# Antibody Fv variants against a Halomonas type III secretion protein

The target is a type III secretion protein from Halomonas.

Target sequence: MTDDMDRNAADLLHMLGHLYIKSGSRKRGLVLLLLAAQIAPAHPGILHTLTQAFIVTGDTQRALETVGHLEHLQGPSPTFSLLRSRALWVAGHHGDARHYFRDYVQRRSEG

Starting Fv, with VH and VL each numbered sequentially: VH: QVQLVQSGAEVKKPGASVKVSCKAFGYTYTVSLTHWVRQAPGQGLEWVGWILSQLGFTNYAQKFQGRVTMTRDTSISTAYMELSRLRSDDTAVYYCARLNLDGEKKSIWGQGTMVTVSS VL: DIQMTQSPSSVSASVGDRVTIACRASESVKNRLNWYQQRPGKAPQLLIYAASTLQSGVPSRFSGSGSGTDFTLTINSLQPEDFATYYCQQYGSTQETFGGGTKLEIK

A model of the two together, with the target as the first chain:
């Protein structure tokens, strides 16, 4: 019963947070996504959206930690290398970003 | 060069609480997951939970839910595990271990903290 | 919770032997399985992650295989320093669990 209420709340916060990020209301979107992740800290969709929110708000450390957590939960994926590359590129760490982009290309080809 | 140093051994009475610290030395750009794992004398490893160093999100083994609290202080690179309402079967060595989450899976273990619970 | 059954619980072997240690999960953990070595009186150390990937600095005589529910750790030419206890750990669910351990003893 309580778990169903928490799941519904997390899903609503996820959806609203995602919409706010897309509309450019980045701080509001991030707050909602953080609340969703606190309710459901292992939810892959929420963590993926939260990673994107950290990237667009320039929080490289939290973006890298969140994608690493997602990779711990789901195992390796080309998607996570790409997210790391984006986070580092936005932060100005272009050499490291290129490293992860090359890793992304390699993982995609191993498909 | 990365090292985890844990707080010293503790002797506690049943019903008390214990808080073990785990300080990291030698990192500059660390994003990490800190695991807490315990081992009763002569027994195997038992997972207690983990904490994310930046976000502070926690995940506890169900056995410890309601009795364990994991926290951290990023300004001093220290993770904490507090276990309340201690009982004799909580007597164990408690380890912290860090996994780097930046695409490389590396583990570094603290030296362990003996917690003895006795009347 | 996913139960991890580790076998054998102990094994006696000689230097140079090939030893295989098994872990079975009660449900699929895909490749999310680690192997650890613990020498007496020491903290555990990661040997293998993601079922088959050797941690940096681990000798090539160690190998891991398997996916889903059945996993093995193989030591191909046992050295004196390999006498230790070995644990598997699944992280395929949010409730991470260790196997019961396999004590590798000198014959």
């Amino acid at each position: 019963m309580t778990d169903d209420m928490d799941r519904n709340a997390a899903d609503l916060l996820h959806m609203l947070g995602h919409l706010y990020i897309k509309s450019g209301s980045r701080k509001r979107g991030l707050v909602l996504l953080l609340l969703a992740a606190q309710i459901a800290p292992a939810h892959p969709g929420i963590l993926h959206t939260l990673t994107q929110a950290f990237i667009v708000t320039g929080d490289t450390q939290r973006a890298l930690e969140t994608v690493g957590h997602l990779e711990h939960l789901q195992g390796p994926s080309p998607t996570f290398s790409l997210l790391r590359s984006r986070a580092l590129w936005v932060a100005g760490h272009h050499g490291d970003a290129r490293h992860y982009f090359r890793d992304y290309v390699q993982r995609r080809s191993e498909g | 060069q990365v090292q985890l140093v844990q707080s010293g051994a503790e002797v506690k009475k049943p019903g008390a609480s214990v808080k073990v610290s785990c300080k990291a030395f030698g990192y500059t750009y660390t994003v990490s997951l800190t695991h807490w794992v315990r081992q009763a004398p002569g027994q195997g490893l038992e997972w207690v939970g983990w904490i994310l160093s930046q976000l502070g999100f926690t995940n506890y083994a169900q056995k410890f839910q309601g009795r364990v609290t994991m926290t951290r202080d990023t300004s001093i690179s220290t993770a904490y595990m507090e276990l309340s309402r201690l009982r004799s079967d909580d007597t164990a060595v408690y380890y912290c271990a860090r996994l780097n989450l930046d695409g490389e899976k590396k583990s570094i273990w603290g030296q362990g903290t003996m917690v003895t619970v006795s009347s | 919770d996913i139960q991890m059954t580790q076998s054998p619980s102990s094994v006696s072997a000689s230097v140079g032997d090939r030893v295989t240690i098994a872990c079975r999960a009660s449900e699929s953990v895909k490749n999310r399985l680690n192997w650890y070595q613990q020498r007496p009186g020491k903290a555990p150390q990661l040997l293998i992650y993601a079922a088959s990937t050797l941690q940096s600095g681990v000798p090539s005589r160690f190998s891991g295989s398997g996916s889903g529910t059945d996993f093995t750790l193989t030591i191909n030419s046992l050295q004196p320093e390999d006498f230790a206890t070995y644990y598997c750990q699944q992280y395929g669910s949010t409730q991470e669990t260790f196997g019961g351990g396999t004590k590798l003893e000198i014959k």

No experiment stands behind these structures and binding outcomes; all are computed predictions.

## 1. VH Ser32Arg and VH Asp102Gly

With VH Ser32Arg and VH Asp102Gly, predicted binding deteriorates versus the reference, the best design so far, which here is the starting Fv. In CDR-H1, VH Ser32 only grazes target Glu65. The arginine packs against target Gly68 and forms a salt bridge with Glu71, but lies near the like charge of Arg84. In CDR-H3, the glycine loses the backbone hydrogen bond between VH Asp102 and target Tyr100. That loss or the repulsion may outweigh the salt bridge and new contacts from VH Tyr29. Neither mutation is kept.

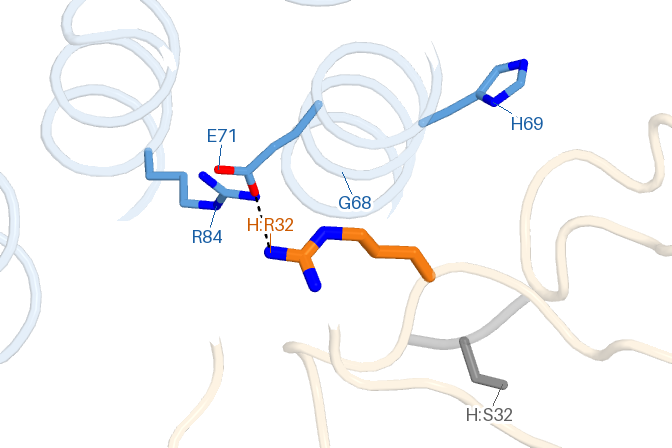
VH Ser32Arg, with the old side chain gray, the new one orange, and target Gly68, His69, Glu71 and Arg84 blue. Throughout, dashed lines are the polar contacts of just the one model drawn; a bond that most other predictions lack is treated as absent in the text.

## 2. VH Leu55Thr, VL Tyr91Arg and VL Glu96Tyr

Carrying VH Leu55Thr, VL Tyr91Arg and VL Glu96Tyr, the Fv is predicted to bind better than the reference. In CDR-H2, VH Thr55 keeps the leucine's packing against target Phe54 and Arg62 and its backbone hydrogen bond to Glu65, while the new hydroxyl also bonds to Glu65. In CDR-L3, VL Arg91 replaces aromatic packing against target His72 with a hydrogen bond and reaches Leu73. VL Tyr96 gives up the glutamate's bond to target His72 and makes only marginal contact.

The pose shifts, bringing VH Leu33 against target His69 and breaking the bond between VH Asp102 and target Tyr100. The new polar contacts plausibly contribute, although no mutation is isolated. This variant becomes the reference.

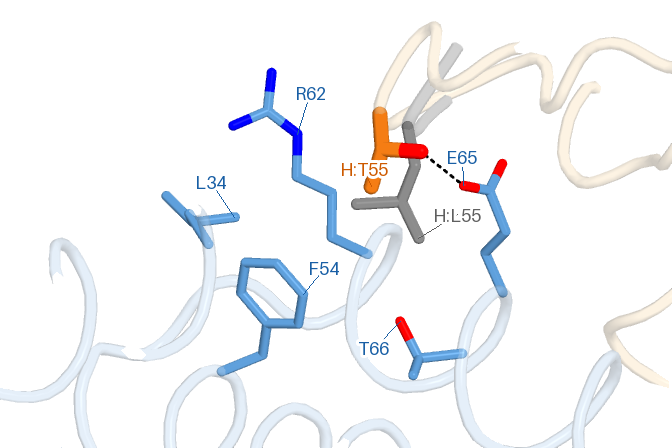
VH Leu55Thr beside target Phe54, Arg62 and Glu65.

## 3. VH Leu33Ile and VH Gly103Asn

Swapped into the reference, VH Leu33Ile and VH Gly103Asn severely impair predicted binding. In the reference, VH Leu33 of CDR-H1 rests on target His69, and VH Gly103 of CDR-H3 skims target Arg84 and Tyr100. The variant cannot be placed reliably, so its contacts are unknown. Isoleucine's different branching or the loss of glycine's flexibility could disturb the fit. The reference stands.

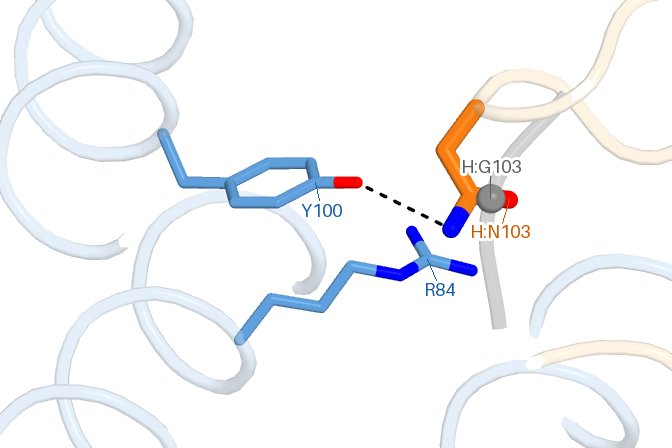
VH Gly103Asn near target Arg84 and Tyr100.

## 4. VH Gln54Met and VL Arg32His

The computed outcome for VH Gln54Met with VL Arg32His, relative to the reference, is a large loss of binding. VH Gln54 in CDR-H2 lies against target Gln61, Arg62 and Glu65, with backbone hydrogen bonds to Arg62 and Glu65. VL Arg32 in CDR-L1 touches target Pro44. No dependable complex emerges for the variant, but a nonpolar methionine may be a poor match for that charged helical surface. Both mutations are dropped.

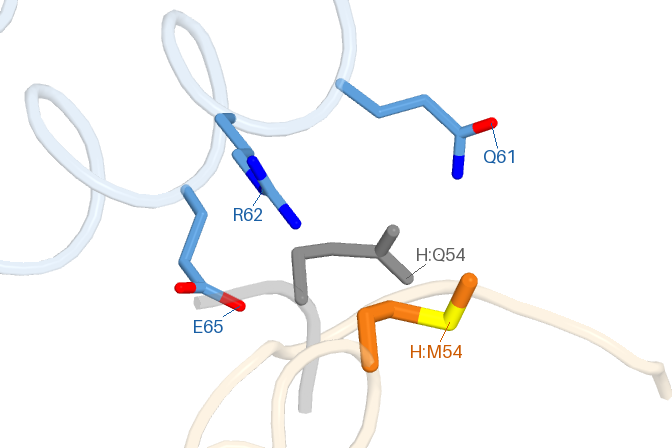
VH Gln54Met overlaid on the reference pose, with target Gln61, Arg62 and Glu65.

## 5. VL Asn31Ser and VL Tyr49Thr

According to the prediction, the variant with VL Asn31Ser and VL Tyr49Thr binds far worse than the reference. VL Asn31 in CDR-L1 hydrogen-bonds to the backbone of target Gln74, and the framework residue VL Tyr49 packs against target His72. Neither replacement holds a steady contact, probably because both are shorter. VL Ala50 and VL Thr53 also lose target Gln74 and Pro76, respectively. The reference is unchanged.

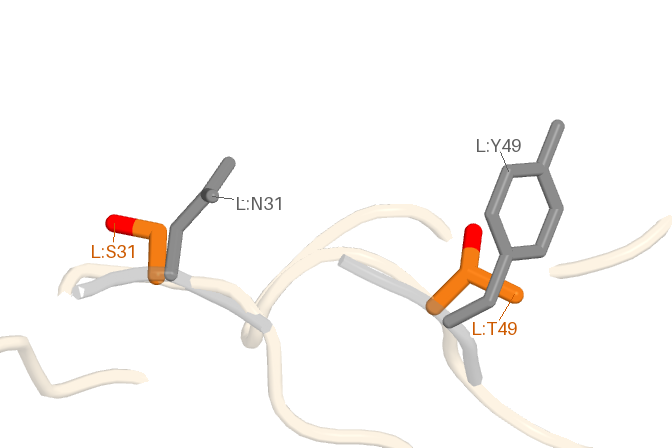
VL Tyr49Thr and VL Asn31Ser, with the reference Fv overlaid on the variant's pose.

## 6. VH Leu33Asn and VH Asn59Val

With VH Leu33Asn and VH Asn59Val, modelled binding deteriorates sharply versus the reference. VH Leu33 ordinarily contacts target His69, and VH Asn59 in CDR-H2 contacts target Pro41. The variant's placement is too uncertain to show what replaces these contacts, though a polar amide may substitute poorly for leucine against the histidine ring. Neither mutation is retained.

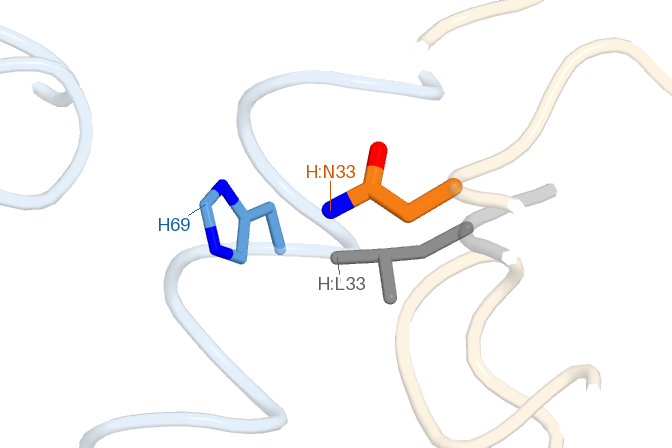
VH Leu33Asn overlaid on the reference pose, with target His69.

## 7. VH Phe57Ile and VL Tyr96Glu

Carrying VH Phe57Ile and VL Tyr96Glu, the Fv is predicted to bind far better than the reference. In CDR-H2, VH Phe57 covers target Leu34, Ala37 and Gln38, whereas isoleucine keeps only Ala37 and Gln38. The adjacent VH Thr58 gains a backbone hydrogen bond to target Gln38, suggesting that the smaller side chain lets the loop settle against the helix.

VL Glu96 restores the starting residue in place of a barely engaged tyrosine, yet makes no steady contact itself. VL Arg32 moves from target Pro44 to Leu73 and Gln74. The contributions of the two mutations cannot be separated, and both pass into the new reference.

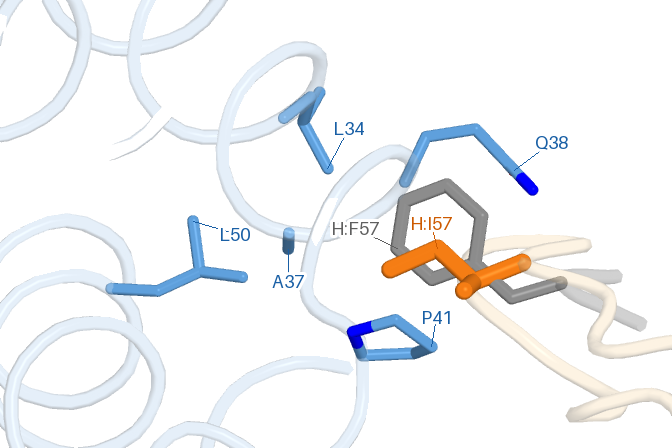
VH Phe57Ile beside target Leu34, Ala37, Gln38 and Pro41.

## 8. VH Ser32Asp, VH Leu33Phe and VH Ile57Val

Introduced into the reference, VH Ser32Asp, VH Leu33Phe and VH Ile57Val greatly impair computed binding. The original residues respectively graze target Glu65, rest on His69, and pack against Ala37 and Gln38. Without a trustworthy pose, explanations are tentative: aspartate may repel target Glu65, phenylalanine may crowd His69, and valine offers less packing surface. The variant is set aside.

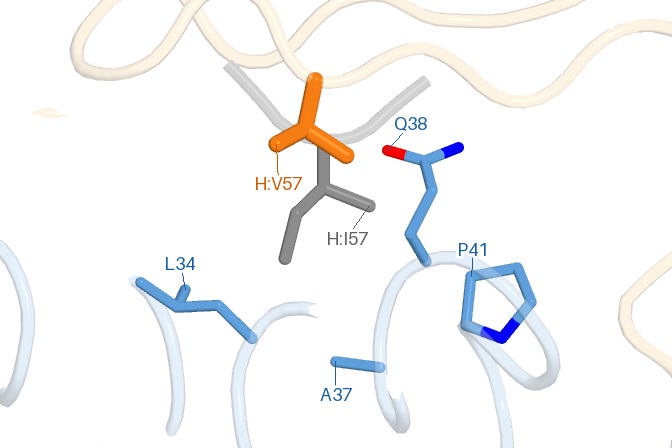
VH Ile57Val overlaid on the reference pose, with target Leu34, Ala37, Gln38 and Pro41.

## 9. VH Leu52Lys, VH Gln54Lys and VL Asn31Leu

The predicted outcome for VH Leu52Lys, VH Gln54Lys and VL Asn31Leu, against the reference, is a large loss. VH Leu52 and VH Gln54 both pack against target Glu65, so lysines might seem complementary, yet the variant has no well-defined pose. Target Arg62 lies in the same patch and could oppose the added positive charge. Leucine also lacks the polar side chain of VL Asn31, which bonds to the backbone of target Gln74. The reference is retained.

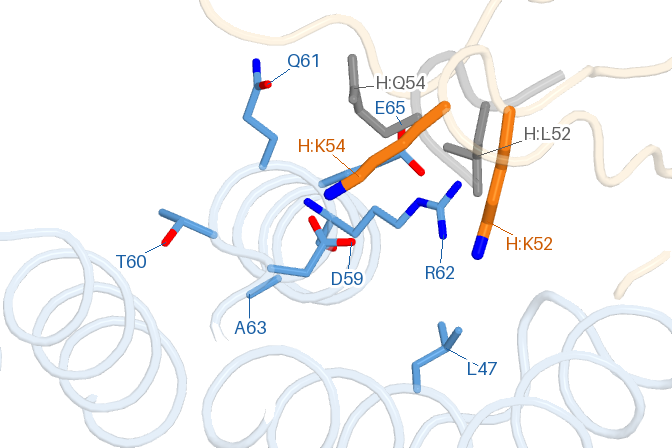
VH Gln54Lys and VH Leu52Lys overlaid on the reference pose, with target Gln61, Arg62 and Glu65.

## 10. VH Leu52His and VH Lys105His

According to the prediction, the variant with VH Leu52His and VH Lys105His binds much worse than the reference. VH Leu52 contacts target Glu65, while VH Lys105 in CDR-H3 forms a salt bridge with target Glu71 despite the nearby Arg84. Histidine, shorter and mostly neutral, is unlikely to preserve that bridge, although the modelled complex is too uncertain to confirm this. Neither mutation is carried forward.

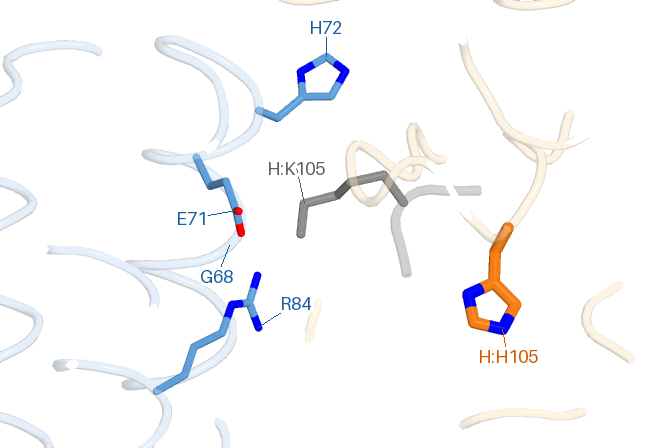
VH Lys105His overlaid on the reference pose, with target Gly68, Glu71, His72 and Arg84.

## 11. VH Gln54Glu, VH Thr58His and VH Gly103Glu

With VH Gln54Glu, VH Thr58His and VH Gly103Glu, predicted binding falls far below that of the reference. The pose shifts, and none of the new residues engages the target steadily. VH Gln54's contacts with target Gln61, Arg62 and Glu65 disappear, as do VH Thr58's hydrogen bonds to target Gln38. VH Thr30 and VH Val31 also leave target Gln61. Repulsion between VH Glu54 and target Glu65 is one possible cause. The mutations are discarded.

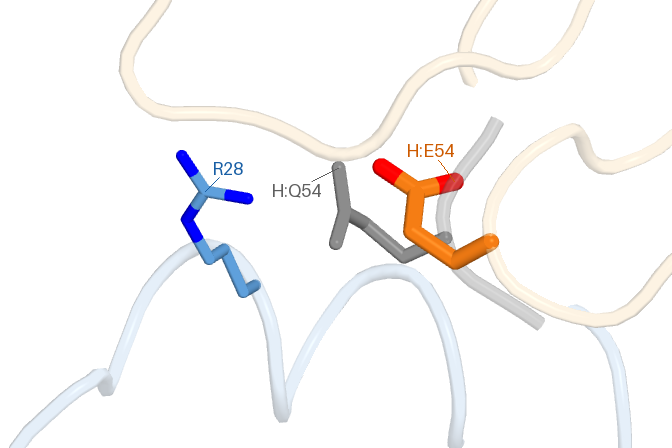
VH Gln54Glu and target Arg28, with the reference Fv overlaid on the variant's pose.

## 12. VH Ser53Leu, VH Ile57Val and VL Thr53Ser

Carrying VH Ser53Leu, VH Ile57Val and VL Thr53Ser, the Fv is expected to bind far worse than the reference. VH Ser53 in CDR-H2 bonds to target Glu65 through its backbone and its hydroxyl, a group that leucine lacks. The other mutations each remove a methyl group, from VH Ile57 at target Ala37 and Gln38 and from VL Thr53 of CDR-L2 at target Pro76. Any of these could matter, and no reliable pose distinguishes them. The reference stands.

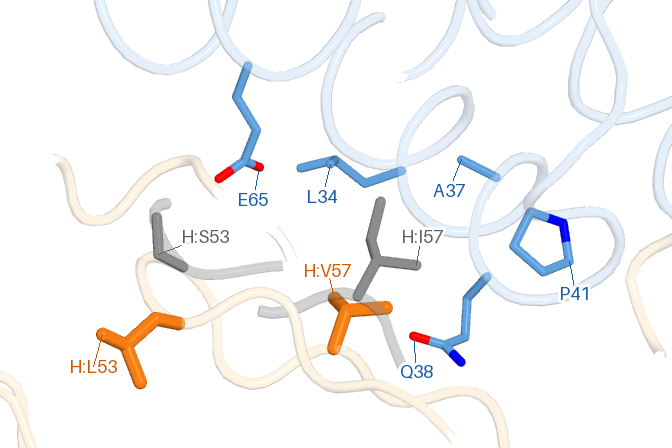
VH Ile57Val and VH Ser53Leu overlaid on the reference pose, with target Ala37, Gln38 and Glu65.

## 13. VH Leu101Tyr and VL Tyr49Trp

Placed in the reference, VH Leu101Tyr and VL Tyr49Trp strongly impair modelled binding. VH Leu101 in CDR-H3 lies across target Glu65, Gly68 and His69, with a backbone hydrogen bond to Arg84. Tyrosine reaches target His72 and bonds to His69, but loses Glu65 and Arg84. VL Trp49 fails to keep the contact with target His72, and VH Leu33 and VL Arg91 both lose target His69. The larger rings appear to unsettle neighbouring contacts, and neither is kept.

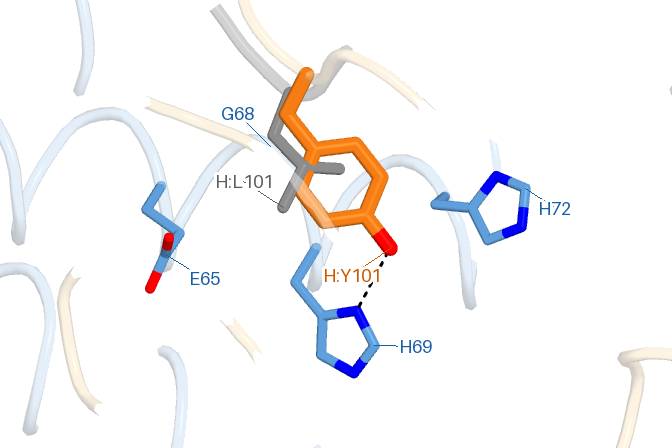
VH Leu101Tyr beside target Glu65, Gly68, His69 and His72.

## 14. VH Leu52Phe and VH Leu101Gly

The computed outcome for VH Leu52Phe with VH Leu101Gly, compared with the reference, is a large loss. VH Phe52 keeps target Glu65 and adds His69, but VH Gly101 retains none of the leucine's contacts. In the shifted pose, new contacts such as a bond from VL Glu96 to target His72 accompany the loss of bonds from VH Thr30 to target Gln61 and from VH Ser53 to target Glu65. Removing VH Leu101 may deprive the interface of an anchor. The reference is unchanged.

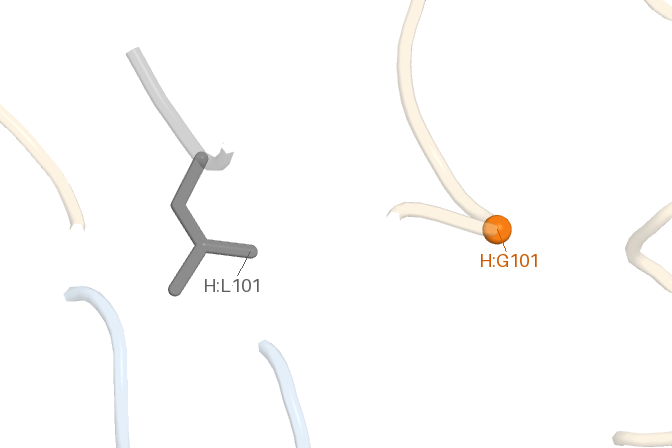
VH Leu101Gly, with the reference Fv overlaid on the variant's pose.

## 15. VH Ser32Lys and VL Thr53Val

In the prediction, the variant with VH Ser32Lys and VL Thr53Val binds far worse than the reference. VH Ser32 sits close to target Glu65, but the lysine finds no steady partner, and VL Val53 loses the threonine's contact with target Pro76. As the pose moves, VL Arg32 bonds to the backbone of target His72 and Leu73, while CDR-H1 loses contacts with target Gln61 and His69. The contacts do not reveal which mutation drives the shift. Both are dropped.

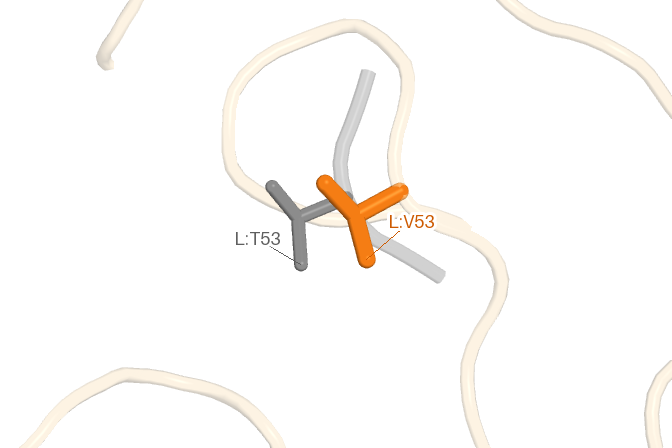
VL Thr53Val, with the reference Fv overlaid on the variant's pose.

## 16. VH Val31Thr, VH Gln54Arg and VH Lys105Pro

With VH Val31Thr, VH Gln54Arg and VH Lys105Pro, predicted binding deteriorates steeply versus the reference. VH Thr31 loses the valine's packing against target Gln61 and Glu65. VH Arg54 still touches target Gln61, Arg62 and Glu65, but without the glutamine's backbone hydrogen bonds. VH Pro105 forfeits the salt bridge to target Glu71 and only brushes His72. Proline may also reshape CDR-H3, since VH Leu101 loses its bond to target Arg84. None of these mutations is kept.

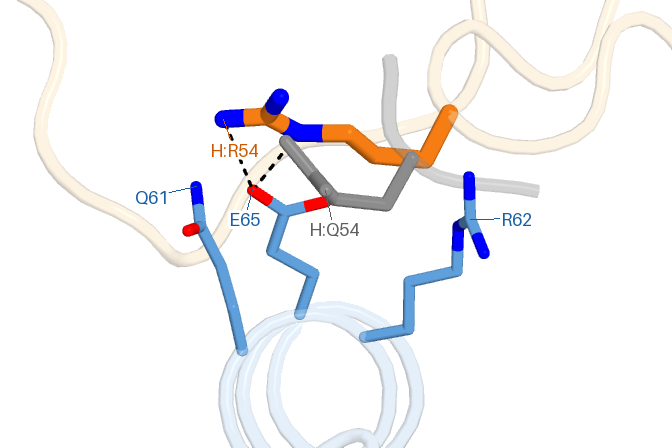
VH Gln54Arg beside target Gln61, Arg62 and Glu65.

## Overall result

Variant 7 ranks best and is predicted to bind far better than the starting Fv, with a confidently modelled interface. It differs from the start by VH Leu55Thr, VH Phe57Ile and VL Tyr91Arg.

Final sequence: VH: QVQLVQSGAEVKKPGASVKVSCKAFGYTYTVSLTHWVRQAPGQGLEWVGWILSQTGITNYAQKFQGRVTMTRDTSISTAYMELSRLRSDDTAVYYCARLNLDGEKKSIWGQGTMVTVSS VL: DIQMTQSPSSVSASVGDRVTIACRASESVKNRLNWYQQRPGKAPQLLIYAASTLQSGVPSRFSGSGSGTDFTLTINSLQPEDFATYYCQQRGSTQETFGGGTKLEIK

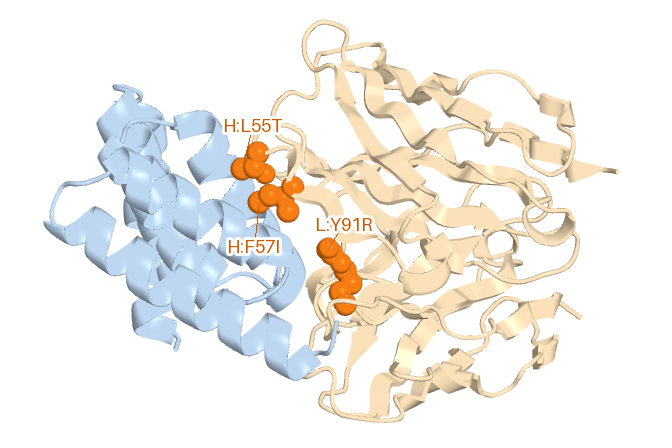
The final complex, with the target pale blue, the Fv pale orange and the side chains that differ from the start as orange spheres.

## What the predictions favor

Every variant combines mutations, so preferences at single positions are inferences. Around target Glu65, the predictions favor small hydroxyl side chains at VH Ser53 and VH Thr55, a neutral amide at VH Gln54, and aliphatic packing from VH Val31 and VH Leu52. Further along that helix, they favor VH Leu33, VH Trp50 and VH Leu101 against target His69, and the positive VH Lys105 opposite target Glu71. At target Ala37 and Gln38, they favor the medium-sized VH Ile57 beside a hydrogen-bonding VH Thr58.

From target His72 to Pro76, the favored partners are the long hydrogen-bond donor VL Arg91, the aromatic VL Tyr49 and the amide of VL Asn31, supported by packing from VL Arg32 and VL Thr53.

The predictions disfavor variants that add charge at VH positions 32, 52 or 54, replace the leucines at VH positions 33, 52 or 101, give VH Gly103 a side chain, remove the salt bridge to target Glu71, or shorten the VL side chains that reach the end of the target helix.